Interviewer: The starting design is a 67-residue minibinder against an archaeal SET domain-containing protein.

The target sequence is: MAARYRDRSWLDPRLALLQSSIHGKGLVATQTFRIDEVVIVFGGTLFSKEDIAAGKANNHTLMQVDEDLWLGDPANQPLGKDYFLNHSCDPNLWIADDVTLTARRRIDPGEEVTMDYATHFADPGWTMRNSCNCGSSLCRRIVTGRDWMLKDLQAKYHGHFSRLLNKRIAQVQSAS

The binder starts as: MRFFFSSLLTPESMLKQLERNMKASFKQMVEDFEDSGNEEVFIEEFEEFYEYFEDKMEEILEAIKKQ

Here is the predicted structure of the unmutated complex.
């Protein structure tokens, strides 16, 4: 059977890793991205909760793709550049399909690409270590693994959460 | 992507993750430098890893303090 996910994340070559005004280094557009262009496709290895607890995965690269399944990089692999994708509460990327990130709007050269971590992160005990400093008037400051439950975000990002979270949102909204 | 997966990790498992990634990253840095001969490539890769190392050490320290 063909693999569902790439072995490694793919980042469009128009991205450069440069100093960020948000946090540390970030991924910066060197040329224009038009709305709906694919910018990043996450890849890696699949891990169970047991694998993660055993330290087999780099936990900074994990995204949950099913109820007991995470996609990310093995700990014995060099750091991937997708590590440096920063959070914004008003991001210019979002999830278009499962692990594919597309431009939400036109992105000009010099802009840092960002995503809202709430669209893929579902661990209810997680809080982003540093309060958000994205500079947006929409900034939530405290970003958590429960943010997908916020009705405003569900409307803002409708259909643009991870596949797992889209399903959970549909279930919560259902009367059945 | 920068997040803390606290519900499944102990300080020991975090240290094992860091050790494994450090070994792999240093190997790649040496290979990339040998292939290119470019000190700027080495410096950039080292700075990327150093940022990750700082993030991971802070995460581990926070986990220890919560015990």
């Amino acid at each position: 059977m063909a693999a569902r996910y790439r072995d490694r994340s793919w980042l469009d070559p128009r991205l450069a890793l440069l100093q960020s005004s948000i946090h540390g280094k970030g991924l910066v557009a060197t040329q224009t991205f038009r709305i709906d262009e694919v910018v990043i496709v996450f890849g890696g290895t699949l891990f169970s909760k047991e694998d993660i607890a055993a330290g087999k995965a780099n936990n900074h690269t994990l995204m949950q793709v099913d109820e007991d399944l995470w996609l990310g990089d093995p700990a014995n692999q060099p750091l991937g550049k997708d590590y440096f994708l920063n959070h914004s509460c008003d991001p210019n990327l979002w999830i278009a399909d499962d692990v594919t990130l597309t431009a939400r709007r036109r992105i000009d050269p010099g802009e840092e690409v960002t995503m809202d971590y709430a669209t893929h992160f579902a661990d209810p005990g997680w809080t982003m270590r540093n309060s958000c400093n994205c500079g947006s008037s929409l900034c939530r400051r405290i970003v958590t693994g429960r943010d997908w439950m916020l009705k405003d975000l569900q409307a803002k990002y409708h259909g643009h959460f991870s596949r797992l979270l889209n399903k959970r949102i549909a279930q919560v909204q259902s009367a059945s | 992507m920068r997040f803390f997966f606290s519900s499944l990790l102990t300080p020991e498992s975090m240290l094992k993750q860091l050790e494994r990634n450090m070994k792999a990253s240093f190997k790649q840095m040496v290979e990339d430098f040998e292939d290119s001969g470019n000190e700027e490539v080495f410096i950039e890769e080292f700075e990327e890893f150093y940022e990750y190392f700082e993030d991971k050490m802070e995460e581990i320290l926070e986990a220890i303090k919560k015990q």

How does it sit?

Designer: Its N-terminal loop lies against target residues including Ile52, Tyr83 and Phe121. Its first helix runs past the target's Ala75 to Pro78, and its second meets the target's Lys25, Tyr83 and Arg129. These structures are computed, not measured, as is every verdict on whether a change strengthens, weakens or maintains binding.

Interviewer: The first round changes phenylalanine 5 to isoleucine and tyrosine 52 to histidine. What happens?

Designer: In the binder's loop, Phe5 rests against target Ile52, Trp70, Phe121 and Asp123. On its second helix, Tyr52 touches target Asn58, His60, Leu79 and Tyr83. Predicted affinity falls sharply, and the variant cannot be placed reliably. Shrinking both aromatics may remove needed packing, though their effects cannot be separated. The start remains the working design.

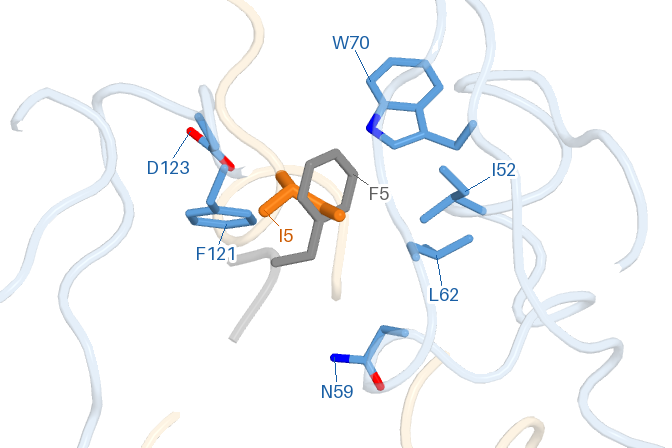
Phenylalanine 5 to isoleucine, overlaid on the earlier pose near target Ile52, Trp70 and Phe121, with the old side chain gray, the new orange and target residues blue. These views use one predicted model apiece and draw its polar contacts as dashes; some don't hold up in repeat predictions, and the text doesn't count them.

Interviewer: What about leucine 9 to valine with glutamate 48 to threonine?

Designer: The loop's Leu9 touches target Ile52 and Asn59. Glu48, on the second helix, meets target Leu17, Lys25 and Phe84 and forms a salt bridge with Lys81. Predicted affinity holds steady, and neither change is kept. Val9 only grazes its neighbours and Thr48 retains just target Phe84, so the salt bridge seems dispensable here.

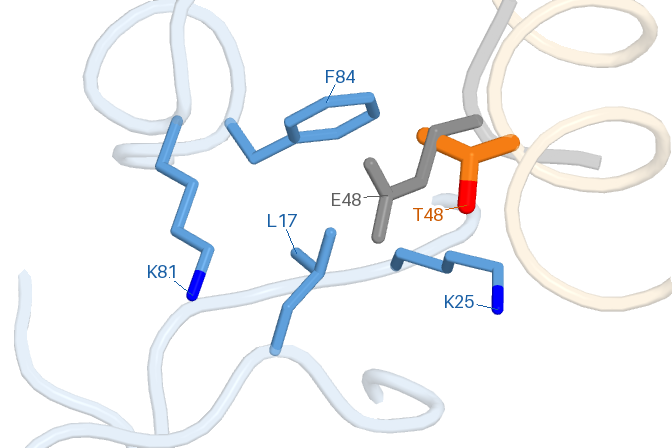
Glutamate 48 to threonine, with target Leu17, Lys25, Lys81 and Phe84.

Interviewer: And aspartate 55 to glutamate?

Designer: From the second helix, Asp55 hydrogen-bonds to target Tyr83 and pairs with Arg129. The change is predicted to diminish binding greatly and is dropped. No dependable pose emerges. Since the charge is unchanged, the extra length is probably awkward in this design.

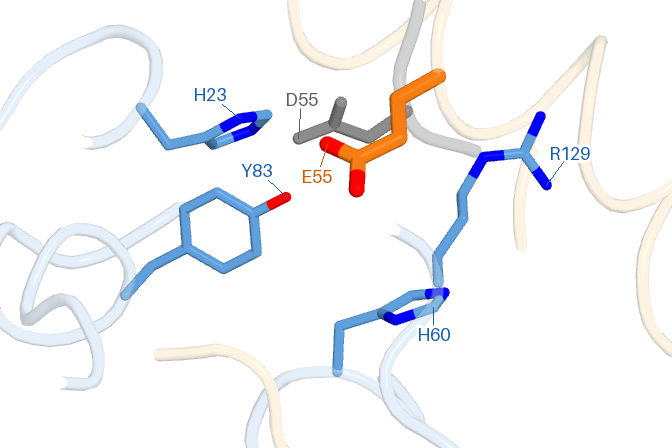
Aspartate 55 to glutamate, with target His23, His60, Tyr83 and Arg129.

Interviewer: Next come methionine 1 to serine and leucine 8 to tryptophan.

Designer: Both sit in the binder's loop. Met1 touches target Phe42 and makes backbone hydrogen bonds with Asp82 and Tyr83, while Leu8 leans on target Lys49 and Ile52. Predicted affinity rises, and this becomes the working design. Ser1 lies against target Tyr83, its backbone bonding to Tyr117. Trp8 keeps the leucine's partners and adds a hydrogen bond to target Asp123. An indole offers both a broad face and a hydrogen-bond donor, which may help, but either change could be responsible.

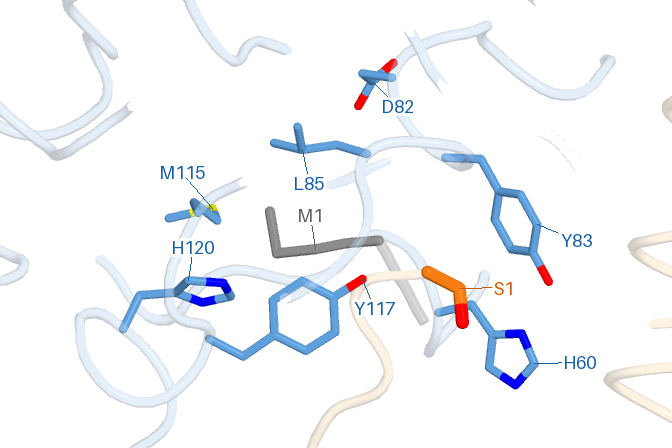
Methionine 1 to serine, with target Asp82, Tyr83 and Tyr117.

Interviewer: How do glutamine 17 to alanine and glutamate 51 to glutamine fare?

Designer: Gln17, on the first helix, touches target Gly55, Ala57, Asn59 and Ala75, bonding to Asn59's backbone. Glu51, on the second, meets target Gly24 and Phe84 and bonds to Lys25's backbone. Predicted affinity falls steeply, so both are discarded. Ala17 reaches only target Gly55, whereas Gln51 preserves its contacts. That suggests the shortened side chain is costly, although the lost charge could matter too.

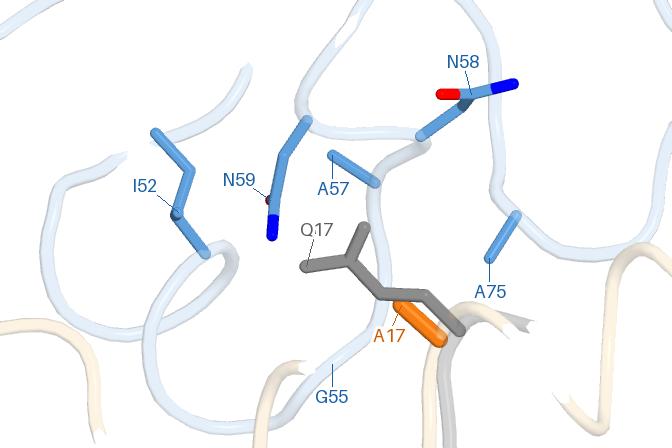
Glutamine 17 to alanine, with target Gly55, Ala57, Asn59 and Ala75.

Interviewer: What does aspartate 55 to glutamate do in the current working design?

Designer: Here the binder's Asp55 bonds to target His23 and Tyr83 and pairs with Arg129. Again predicted affinity falls a long way, and aspartate stays. Glu55 keeps the salt bridge but loses the hydrogen bonds, suggesting that charge alone is insufficient in this setting.

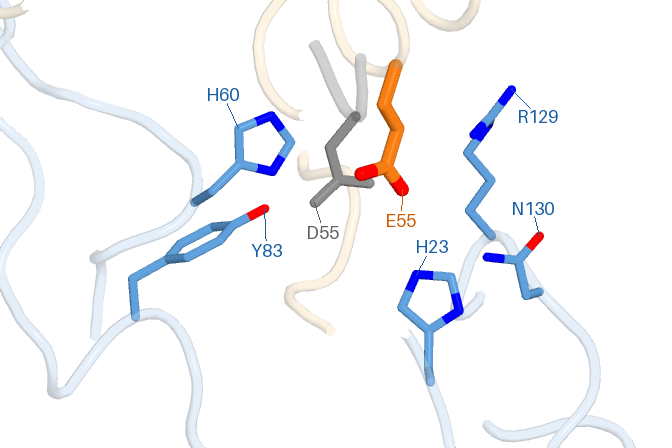
Aspartate 55 to glutamate, beside target His23, Tyr83 and Arg129.

Interviewer: Then phenylalanine 3 to glutamine and phenylalanine 42 to leucine?

Designer: The loop's Phe3 bonds through its backbone to target Trp126. The binder's own Phe42, on the second helix, has no lasting target contact. The pair is predicted to boost binding and is carried forward. Gln3 touches target Met128 and bonds to Arg129's backbone, while binder Arg2 gains contacts with target Asp82, Tyr83 and Tyr117. Leu42 stays off the interface. A polar side chain may seat the loop better, though the leucine could contribute indirectly.

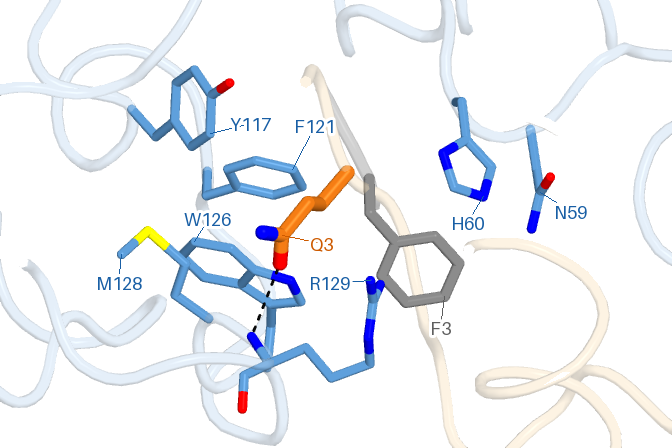
Phenylalanine 3 to glutamine, with target Trp126, Met128 and Arg129.

Interviewer: What follows from serine 25 to methionine with aspartate 55 to valine?

Designer: Ser25, on the first helix, just brushes target Pro78 and Leu79, and binder Asp55 bonds to target Tyr83. Predicted affinity falls heavily, with no trustworthy pose, and the pair is dropped. Valine cannot supply that hydrogen bond and methionine may crowd the target, but both explanations are inferences.

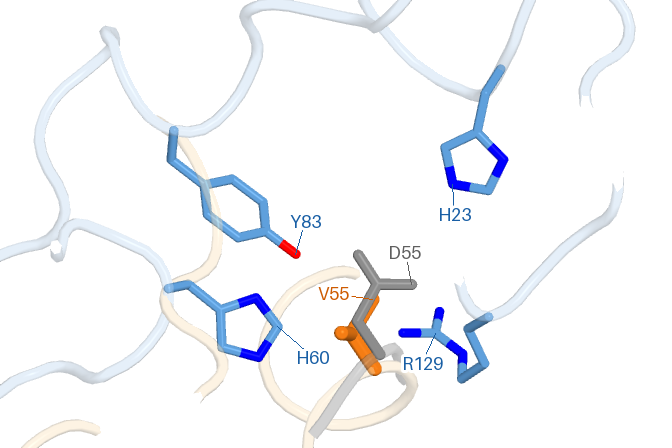
Aspartate 55 to valine, overlaid on the earlier pose near target His23, Tyr83 and Arg129.

Interviewer: And glutamine 3 to leucine with arginine 20 to serine?

Designer: Binder Gln3 engages target Met128 and Arg129. Arg20, on the first helix, bonds to the backbones of target Ala54 and Gly55 and touches Ala75 and Asn76. This round is predicted to diminish binding and is not kept. Leu3 instead contacts target His60, Leu62 and Phe121, while Ser20 retains the packing without the hydrogen bonds. Losing side-chain bonds to the target backbone at either position could explain it.

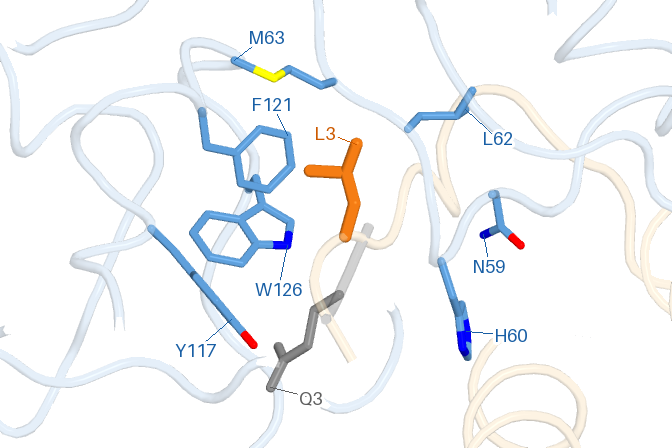
Glutamine 3 to leucine, with target His60, Leu62 and Phe121.

Interviewer: How about glutamine 28 to phenylalanine and glutamate 47 to methionine?

Designer: The first helix's Gln28 rests on target Pro78, and the second helix's Glu47 forms a salt bridge with target Lys25. Predicted affinity is about the same, so the working design stands. Phe28 still meets target Pro78, and Met47 has no persistent partner. The ring apparently adds little, unless the changes cancel.

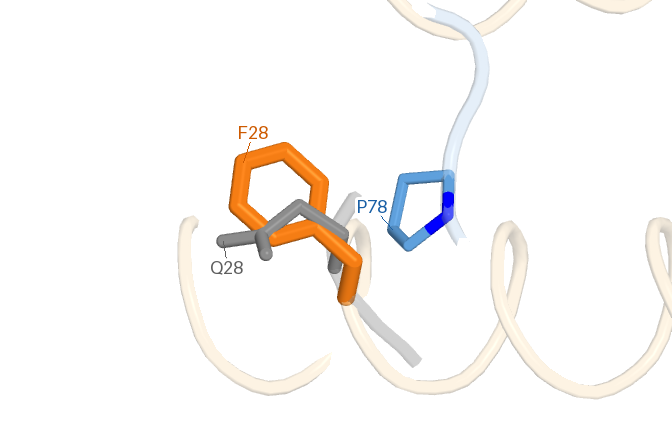
Glutamine 28 to phenylalanine, beside target Pro78.

Interviewer: At those same positions, what of glutamine 28 to arginine and glutamate 47 to glycine?

Designer: The original partners are again target Pro78 and Lys25. Predicted binding hardly moves, and neither change is adopted. Arg28 adds a bond to target Leu79's backbone, while Gly47 scarcely reaches target Lys25. Together these rounds suggest that both positions are tolerant.

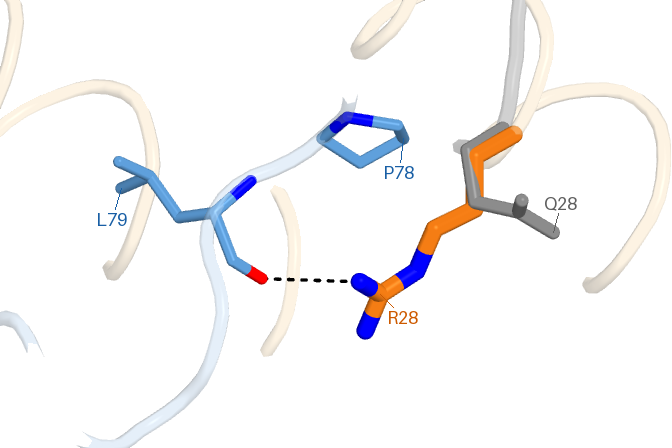
Glutamine 28 to arginine, with target Pro78 and Leu79.

Interviewer: What happens with asparagine 21 to threonine?

Designer: Asn21, on the first helix, shares a backbone hydrogen bond with target Ala75 and also bonds to Gln77's backbone. Predicted affinity rises, and threonine joins the working design. It bonds to target Ala75 through both backbone and side chain, and binder Ser25 and Phe49 gain contacts with target Leu79. Its short, hydroxyl-bearing side chain may let the helices settle closer.

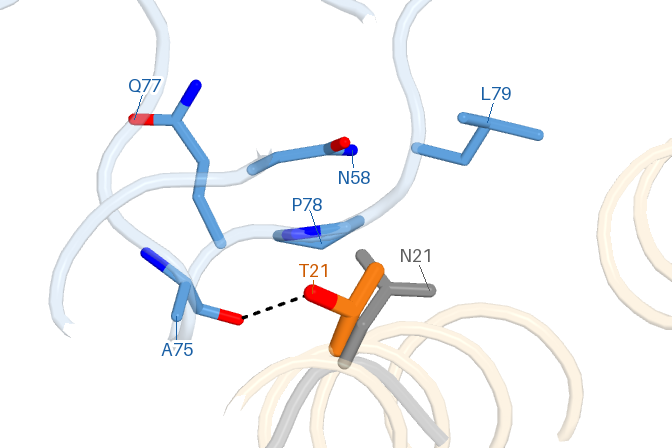
Asparagine 21 to threonine, with target Ala75, Gln77 and Leu79.

Interviewer: And arginine 2 to methionine?

Designer: The loop's Arg2 nestles among target Phe42, Thr61, Asp82, Tyr83 and Leu85, pairing with Asp82 and bonding to Thr61's backbone. Predicted affinity falls, so arginine stays. Met2 touches target Phe42, Thr61 and Tyr117 but lacks those polar side-chain interactions. This site seems to reward charge and hydrogen bonding as well as length.

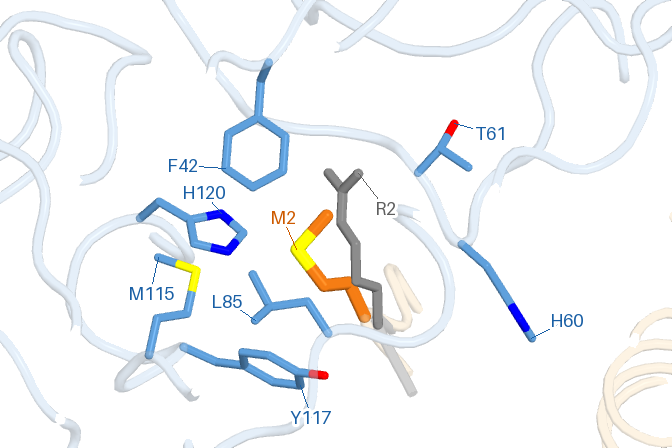
Arginine 2 to methionine, with target Phe42, Thr61 and Tyr117.

Interviewer: Now serine 6 to proline comes with aspartate 55 to glutamate.

Designer: The loop's Ser6 bonds to target Asp123, and binder Asp55 to target Tyr83. Predicted affinity is essentially unchanged, and the pair is not kept. Pro6 only skims target Asn59 and Asp123, but Glu55 now bonds to target His23 and Tyr83. So glutamate can apparently fit, perhaps because the proline or the changes adopted since its previous test adjust the pose.

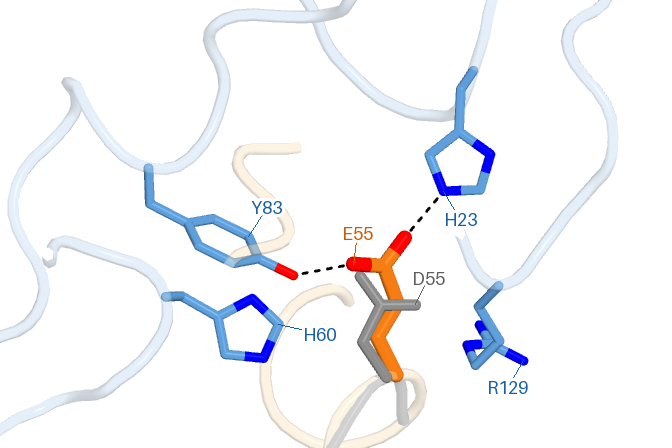
Aspartate 55 to glutamate, near target His23, His60 and Tyr83.

Interviewer: What about phenylalanine 26 to isoleucine?

Designer: Phe26, on the first helix, makes no stable contact with the target. Predicted binding stays level, and phenylalanine is retained. Ile26 makes none either, which probably explains the indifference.

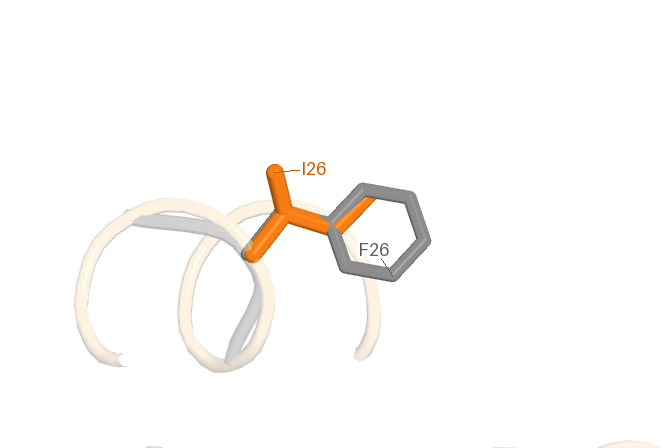
Phenylalanine 26 to isoleucine, with no target residue near enough to draw.

Interviewer: And threonine 21 to aspartate with phenylalanine 49 to tryptophan?

Designer: Binder Thr21 bonds to target Ala75, and Phe49, on the second helix, lies against target Leu79. The pair is predicted to diminish binding severely and is dropped. No reliable pose remains to explain why. Aspartate may miss the hydroxyl's ability to donate a hydrogen bond, or tryptophan may be too bulky.

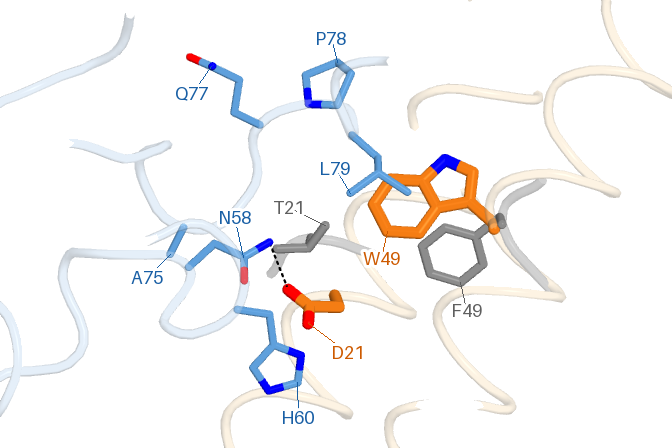
Threonine 21 to aspartate and phenylalanine 49 to tryptophan, with target Ala75, Pro78 and Leu79.

Interviewer: Which design comes out best?

Designer: The one combining methionine 1 to serine, phenylalanine 3 to glutamine, leucine 8 to tryptophan, asparagine 21 to threonine and phenylalanine 42 to leucine. Its predicted binding is far better than the start's, and its interface is modelled with confidence.

Its sequence is: SRQFFSSWLTPESMLKQLERTMKASFKQMVEDFEDSGNEEVLIEEFEEFYEYFEDKMEEILEAIKKQ

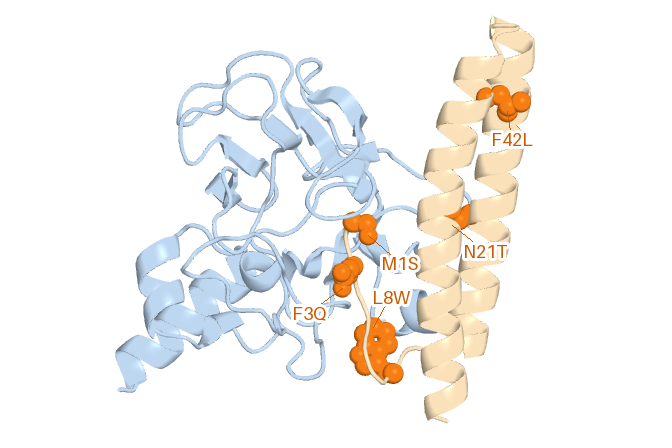
The whole final complex, with the target pale blue, the binder pale orange and side chains that differ from the start as orange spheres.

Interviewer: So what does this target want from a binder?

Designer: In the binder's loop, the predictions favor arginine at position 2, paired with target Asp82. They also favor serine at 1, glutamine at 3 reaching target Arg129's backbone, and tryptophan at 8 against target Lys49 and Ile52, though that evidence comes from paired changes.

On the first helix they favor side chains that can bond to the target's backbone: threonine at 21 most clearly, and probably glutamine at 17 and arginine at 20. On the second they favor aspartate at 55, bonded to target Tyr83, with glutamate tolerated in only one setting. Binder positions 26, 28 and 47 look permissive, as do 9 and 48 on thinner evidence.

They disfavor methionine at 2 and, as pairs, smaller residues at 5 and 52, alanine at 17 with glutamine at 51, leucine at 3 with serine at 20, methionine at 25 with valine at 55, and aspartate at 21 with tryptophan at 49.